A nanobody against 7,8-dihydro-8-oxoguanine triphosphatase

The nanobody covers one helix and its neighbouring loops on 7,8-dihydro-8-oxoguanine triphosphatase from the Parcubacteria group. This surface is largely acidic, interrupted by two arginines, a leucine and an isoleucine. No binding measurements enter this account: every structure and outcome is a prediction.

Target: MIHGAGVIVVNKKGEVLMQHRDNKPTIFWPDHWCYPGGSTEANEDFELAARRELEEETGYIADTLYPLIEENYKRTDEEIVRRHIFWTIYDNKQEIKCNEGSEMKFLKLEELEGKKFIPGQKQLCHLAVEQAKAKNLQ

Starting nanobody: QVQLVESGGGLVQAGGSLRLSCAASGFTVEGRASAWYRQAPGKEREWVAAIYKDDSNTKYADSVKGRFTISRDNAKNTVYLQMNSLKPEDTAVYYCYVFSGRSYWGQGTQVTVSA

A model of the two together, with the target as the first chain:
């Protein structure tokens, strides 16, 4: 079973950091949007992997990662991925770089409509923004 | 000249303690995700403990919870692993790992726990 980790970065405007994947036939989900993430290394802790992938893809070093969901995800008919998805609040200080994909940008939830997304990720982005709003009220 | 150097390994009786140090040069460990891994002979390397951006944000493998403590001294640019109540099963080469733009690994330090 493959292990994966991802991070939904939410800014104070309620926007989510999304990568536009390259349009190459050799990768999974070409030309789709996704939040930062990737596979764990052998026996790597999920949170360590999430932080590593986030920094590799964006240069961003998160402070606190909050758990969002832990689930088994069927990537292909023959591949099941165990994934842990986290969320975090953008610090408004660090530069966001596009080290992977064709584009890395904050999107409003409304802007997610009409774009191709890796299955299930749009719903998780909405949930992450909901969690971020709840955290700010505390 | 970028490197991580582990020290503090050695031979210890079961129930004993050791403190491993991981000194970094060429980059700063403050605010960087760091971890300890270990590899016993004939086994795959396994994650043991991690410390994240905030020094109080730590995580442990179930096999070492309550016995091991990861910490960081930013002034000395060093990550530590305090290992208490050692068991023969803890015998392994221990590797320091730091992610700072890329993965950095130490050379490893041997810990041997005798019955």
């Amino acid at each position: 079973m493959i292990h994966g980790a991802g991070v939904i970065v939410v800014n104070k405007k309620g926007e989510v950091l999304m990568q536009h994947r390259d349009n190459k036939p050799t990768i999974f989900w070409p030309d789709h949007w996704c939040y930062p993430g990737g596979s764990t290394e052998a026996n790597e802790d999920f949170e360590l992997a999430a932080r590593r992938e986030l920094e590799e893809e964006t240069g961003y070093i998160a402070d606190t990662l909050y758990p969002l969901i832990e689930e088994n995800y069927k990537r292909t008919d023959e591949e099941i991925v165990r994934r842990h998805i986290f969320w975090t609040i953008y610090d408004n200080k660090q530069e966001i770089k596009c080290n992977e994909g064709s584009e890395m940008k904050f999107l409003k939830l409304e802007e997610l409509e009409g774009k191709k997304f890796i299955p299930g990720q749009k719903q998780l982005c909405h949930l992450a923004v909901e969690q971020a709003k709840a955290k700010n009220l505390q | 000249q970028v490197q991580l150097v582990e020290s503090g390994g050695g031979l210890v009786q079961a129930g004993g303690s050791l403190r491993l140090s991981c000194a970094a040069s060429g980059f700063t460990v403050e605010g960087r995700a760091s971890a300890w891994y270990r590899q016993a002979p004939g086994k795959e390397r396994e994650w043991v403990a991690a410390i994240y951006k905030d020094d109080s944000n730590t995580k442990y493998a179930d096999s070492v919870k309550g016995r091991f403590t990861i910490s960081r001294d930013n002034a000395k640019n060093t990550v530590y692993l305090q290992m208490n109540s050692l068991k023969p099963e803890d015998t392994a080469v221990y590797y320091c790992y730091v992610f700072s733009g890329r993965s950095y690994w130490g050379q490893g330090t041997q810990v041997t726990v005798s019955a």

Numbering is sequential along each chain and follows no antibody scheme. Each variant is built from the best design so far, the incumbent, and compared with it. Replaced residues always belong to the binder, and the residues they touch to the target.

1. A33S/G101S. Ala33 in CDR1 grazes the target's Leu48, and the backbone of Gly101 in CDR3 hydrogen-bonds to Glu55. The variant ranks far worse, with no reliable placement on the target. Serine may be too polar beside leucine, or CDR3 may need glycine's flexibility.

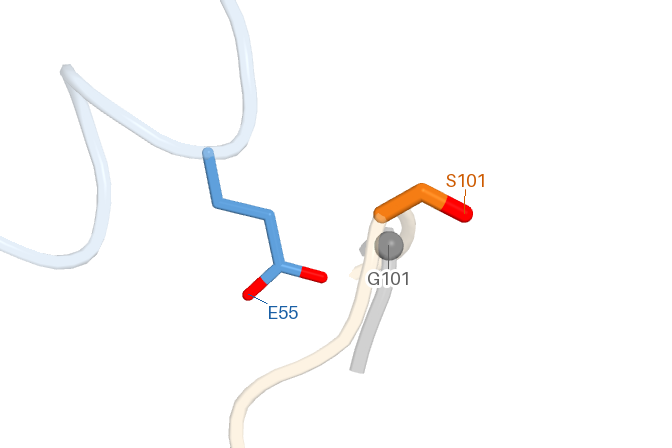
G101S near Glu55, overlaid on the incumbent's pose, with the old side chain gray, the new orange and the target blue. Only one of the repeated predictions is pictured each time, with dashes for its possible hydrogen bonds; the discussion ignores those that don't recur across predictions.

2. K53N/S100Y. Lys53 in CDR2 hydrogen-bonds to the Ile61 backbone and lies against Asp63; Ser100 in CDR3 brushes Glu55. Far superior by the score, this variant becomes the incumbent. Asn53 hydrogen-bonds to Arg51, Asp63 and Thr64, and the binder's Asp54 no longer sits close to the like-charged Asp63. Both changes could help, but Tyr100, though it only brushes Glu55, may contribute too.

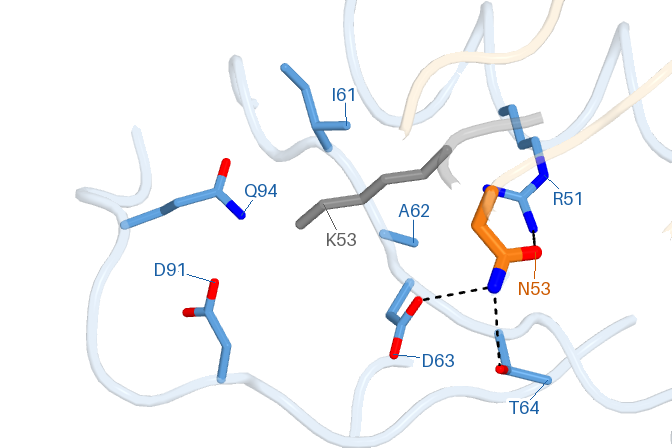
K53N with target Arg51, Ile61, Asp63 and Thr64.

3. A33I/S34T. In CDR1, Ala33 lightly touches Leu48 and Arg51, while Ser34 has no lasting contact. The pair ranks far worse and gives no dependable pose. Two adjacent β-branched residues may crowd this segment, though neither can be blamed alone.

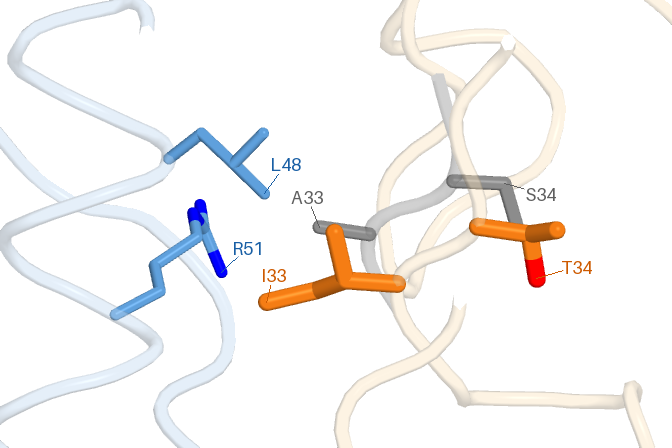
A33I/S34T with target Leu48 and Arg51.

4. K59Y/Y97G. Lys59 in CDR2 forms a salt bridge with Asp45, and Tyr97 in CDR3 skims the target's Glu44 and Arg52. By the score the result is far inferior, and the binding mode becomes uncertain. Tyrosine cannot supply the charge pairing, and glycine may leave the base of CDR3 unsupported.

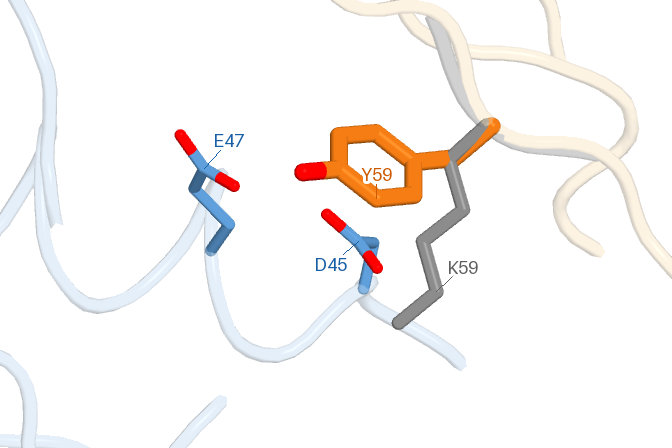
K59Y overlaid on the incumbent's pose, with target Asp45 and Glu47.

5. N53V/F99K. Asn53 holds its three hydrogen-bond partners, while Phe99 in CDR3 rests on Arg52, Glu55 and Glu56 of the helix. This ranks far worse, with no credible complex. Valine has no side-chain hydrogen bonds to offer, and lysine is probably a poor substitute for a flat ring.

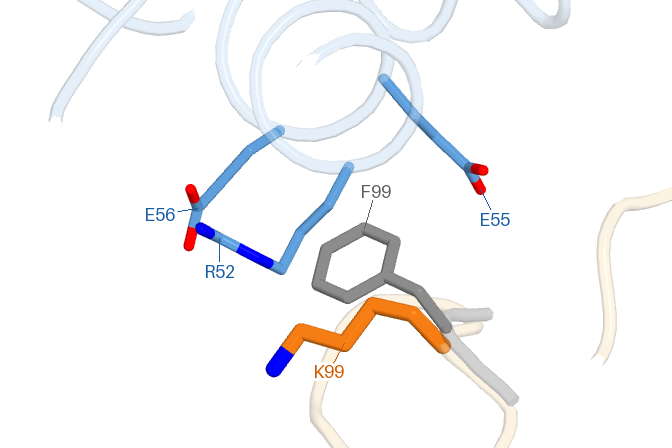
F99K overlaid on the incumbent's pose, with target Arg52, Glu55 and Glu56.

6. A33I/N53K. Ala33 only just reaches Leu48 and Arg51; Asn53 bonds to Arg51, Asp63 and Thr64. The variant ranks far better and takes over as incumbent. Ile33 packs against Leu48 and Arg51, plausibly filling space that alanine leaves empty. The restored Lys53 lies along Ile61, Ala62 and Asp63 and forms a salt bridge with Asp91. The binder's Asn57 gains a hydrogen bond to the Asp63 backbone, although its Tyr52 loses one to Asp45 and its Asp54 again approaches Asp63. Isoleucine is evidently acceptable here, so variant 3 probably suffers from Thr34 or from the combination with Asn53.

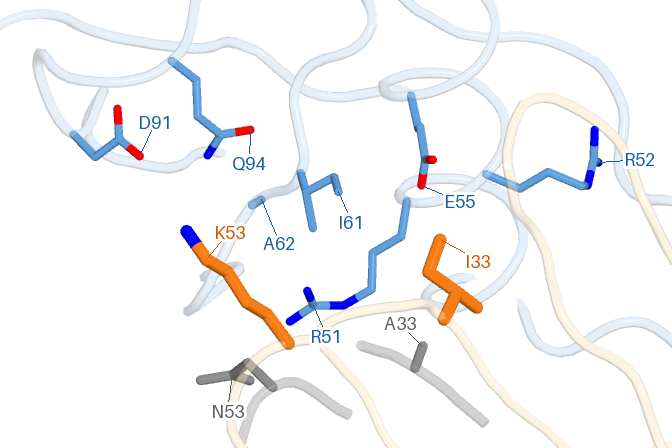
N53K/A33I with target Arg51, Ile61, Ala62 and Asp91.

7. Y97F/Y100R. These CDR3 tyrosines make glancing contacts, Tyr97 with Leu48 and Arg52, Tyr100 with Glu55. The variant is inferior by the score. Phe97 grazes only Leu48, and Arg100 forms no salt bridge with Glu55. The binder's Gly101 regains its bond to Glu55, so the contacts do little to explain the decline.

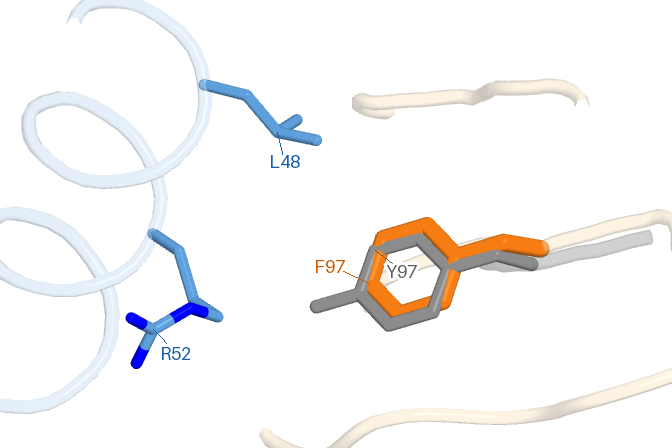
Y97F with target Leu48 and Arg52.

8. Y100F/S103V. Tyr100 brushes Glu55, and Ser103, further along CDR3, brushes Arg52. The ranking is far worse. Phe100 has no persistent partner, and Val103 skims Glu41 and Arg52. The binder's Tyr37 and Tyr97 now pack on Leu48, while its Ile33 leaves Leu48 and its Arg32 leaves Ile61. This suggests a shift that weakens CDR1 packing.

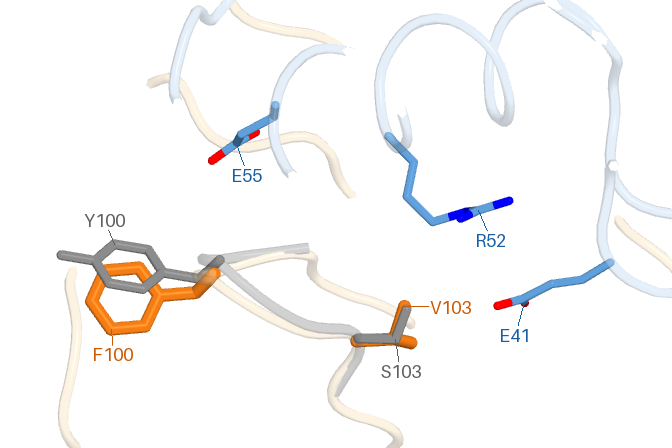
S103V/Y100F with target Glu41, Arg52 and Glu55.

9. D54E/S103A. Asp54 in CDR2 sits near the like-charged Asp63, and Ser103 just reaches Arg52. This proves far inferior by the score. Glu54 preserves the repulsion, and Ala103 has no steady contact. Again the binder's Tyr37 displaces Ile33 from Leu48, hinting that Ser103 helps maintain the incumbent's arrangement.

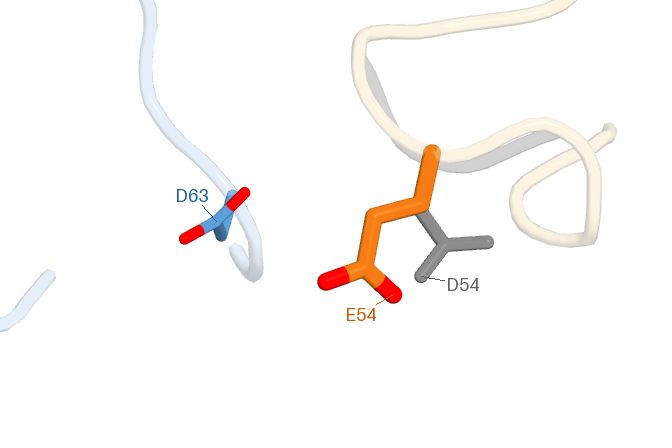
D54E with target Asp63.

10. Y52R/F99W. The binder's Tyr52, in CDR2, lies across Glu47, Leu48 and Arg51; Phe99 covers Arg52, Glu55 and Glu56. The variant ranks far worse and finds no convincing pose. The new arginine may be repelled by Arg51, and tryptophan may be too bulky.

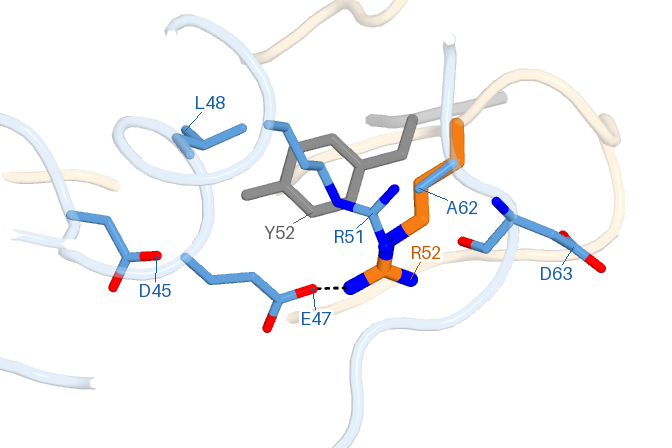
Y52R with target Glu47, Leu48 and Arg51.

11. Y52W/S103R. Tyr52 packs on the start of the helix, and Ser103 grazes the target's Arg52. Again the score is far inferior, with no trustworthy placement. Aromaticity alone may not suffice at position 52, or Arg103 may bring unwelcome bulk and positive charge beside Arg52.

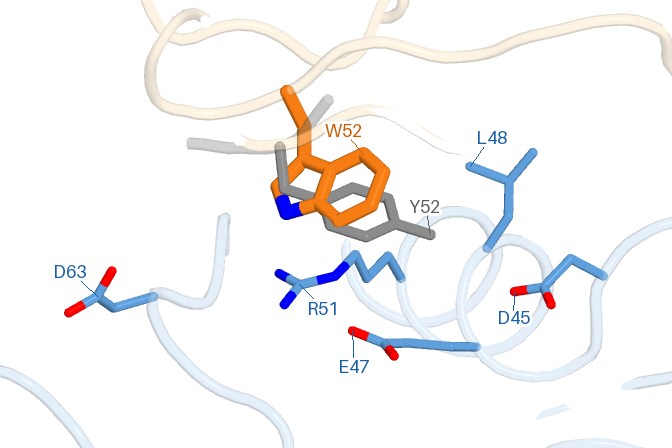
Y52W with target Glu47, Leu48 and Arg51.

12. F99D/S103K. Both CDR3 residues meet the target's Arg52, Phe99 firmly and Ser103 lightly. The pair ranks far worse, and docking is unresolved. Aspartate would exchange a packing ring for negative charge beside Glu55 and Glu56, while lysine could repel Arg52.

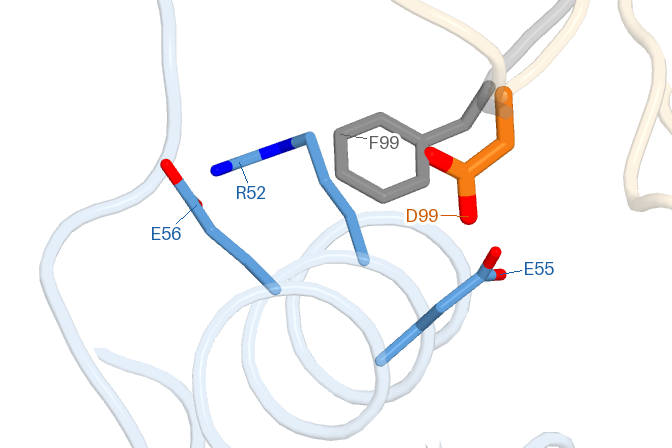
F99D overlaid on the incumbent's pose, with target Arg52, Glu55 and Glu56.

13. K53W/N57Y. Lys53 pairs with Asp91, and Asn57, also in CDR2, bonds to the Asp63 backbone. Far inferior by the score, the variant lacks a reliable pose. Two large rings probably fit this polar loop badly, and the salt bridge is forfeited.

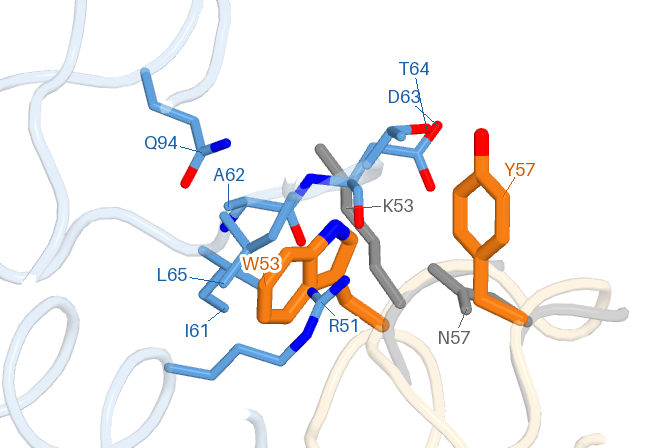
K53W/N57Y overlaid on the incumbent's pose, with target Ile61, Ala62, Asp63 and Thr64.

14. Y52P/N57D. Tyr52 contacts the helix, and Asn57 the backbone of Asp63. The result ranks far worse, with no well-defined complex. Proline removes the aromatic face and may distort CDR2; aspartate adds negative charge near Asp63.

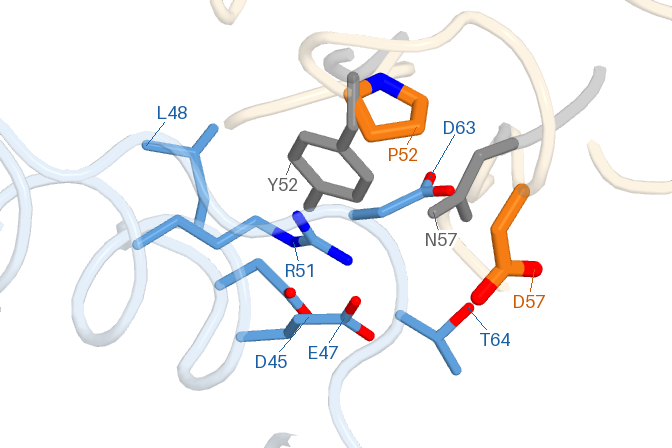
Y52P/N57D overlaid on the incumbent's pose, with target Glu47, Leu48, Arg51 and Asp63.

15. Y52V/Y97F. Tyr52 spans Glu47, Leu48 and Arg51, while Tyr97 grazes Leu48 and Arg52. The variant is far inferior by the score. Val52 reaches only Arg51, and Phe97 merely brushes Arg52. The binder's framework residues Glu44 and Arg45 lose their hydrogen bonds to Asn43, and its Tyr37 and Trp47 engage Ala42. Valine seems too small to cover the patch, perhaps letting the nanobody slip.

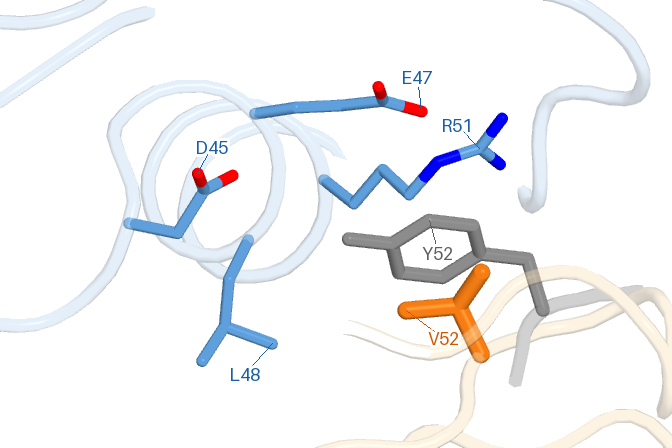
Y52V with target Glu47, Leu48 and Arg51.

16. Y52E/F99R. Tyr52 and Phe99 pack against opposite ends of the helix. The variant ranks far worse and has no dependable binding mode. Charges that might pair with Arg51 and Glu55 apparently cannot make up for the two rings.

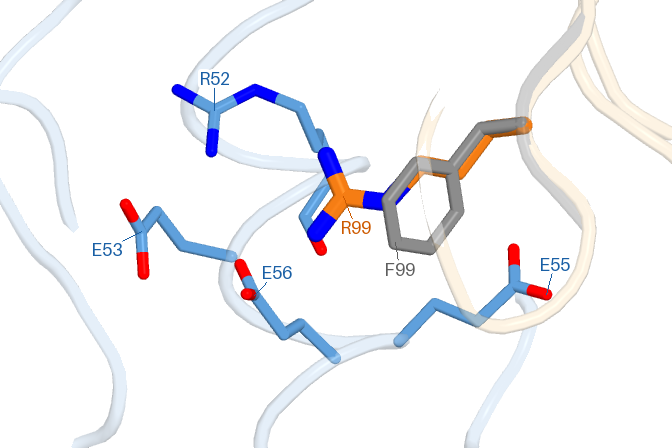
F99R overlaid on the incumbent's pose, with target Arg52, Glu55 and Glu56.

17. K53V/D54T. Lys53 runs along Ile61, Ala62 and Asp63 and pairs with Asp91; Asp54 lies near Asp63. By the score this is far inferior. Val53 packs only on Asp63, which Thr54 grazes. Any relief of repulsion seems outweighed by losing lysine's reach and salt bridge.

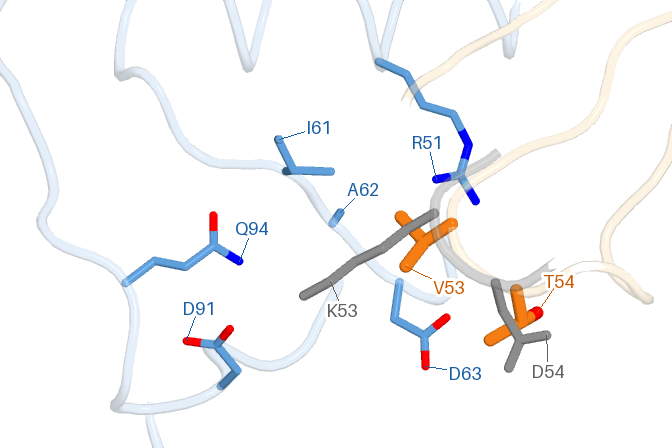
K53V/D54T with target Ile61, Ala62, Asp63 and Asp91.

18. K53R/D54E. Here Lys53, the partner of Asp91, and Asp54, the neighbour of Asp63, both keep their charges. The variant ranks far worse. Arg53 forms salt bridges with Asp63 and Asp91 and bonds to the Ile61 backbone, although it loses Ala62, so the contacts offer no clear explanation. Glu54, shared with variant 9 and still near Asp63, is one suspect.

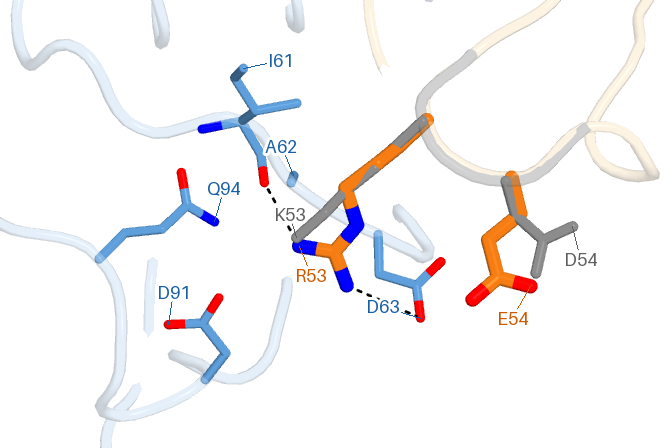
K53R/D54E with target Ile61, Ala62, Asp63 and Asp91.

The best design is variant 6, which carries A33I/S100Y relative to the start, position 53 having returned to lysine. It ranks far better than the starting nanobody, and its interface is confidently predicted.

Final nanobody: QVQLVESGGGLVQAGGSLRLSCAASGFTVEGRISAWYRQAPGKEREWVAAIYKDDSNTKYADSVKGRFTISRDNAKNTVYLQMNSLKPEDTAVYYCYVFYGRSYWGQGTQVTVSA

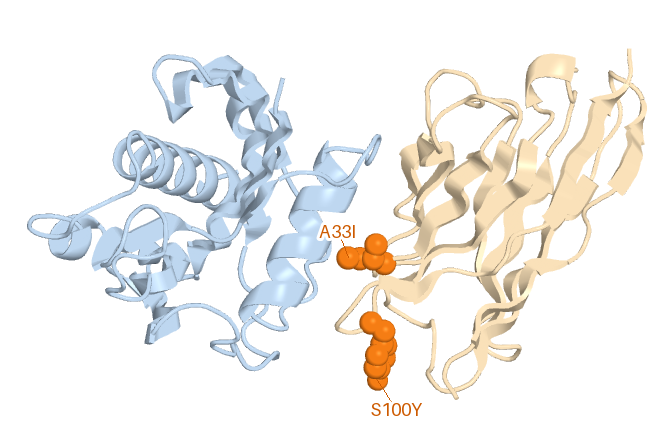
The final complex, target pale blue and binder pale orange, with side chains that differ from the start as orange spheres.

Since replacements always come in pairs, single-position preferences remain inferences. Against the target's helix, the predictions favor nonpolar packing: the binder's Ile33 on Leu48 and Arg51, its Tyr52 across Glu47, Leu48 and Arg51, and its Phe99 on Arg52, Glu55 and Glu56. Around these they favor long, positive binder side chains, with Arg32 meeting Glu55, Lys53 reaching Asp91, and Lys59 pairing with Asp45 and Glu47. Hydrogen bonds from the binder's Asn57 to the Asp63 backbone and from its framework to Asn43 complete the rim. Tyr100 is worth retaining, though its slight contact leaves its role unclear.

The predictions argue against exchanging the binder's Tyr52 or Phe99, even for tryptophan, and against valine or tryptophan at 53, glutamate at 54, or replacing Tyr97 or Ser103. On this acidic surface, extra positive charge is not in itself enough to improve predicted binding.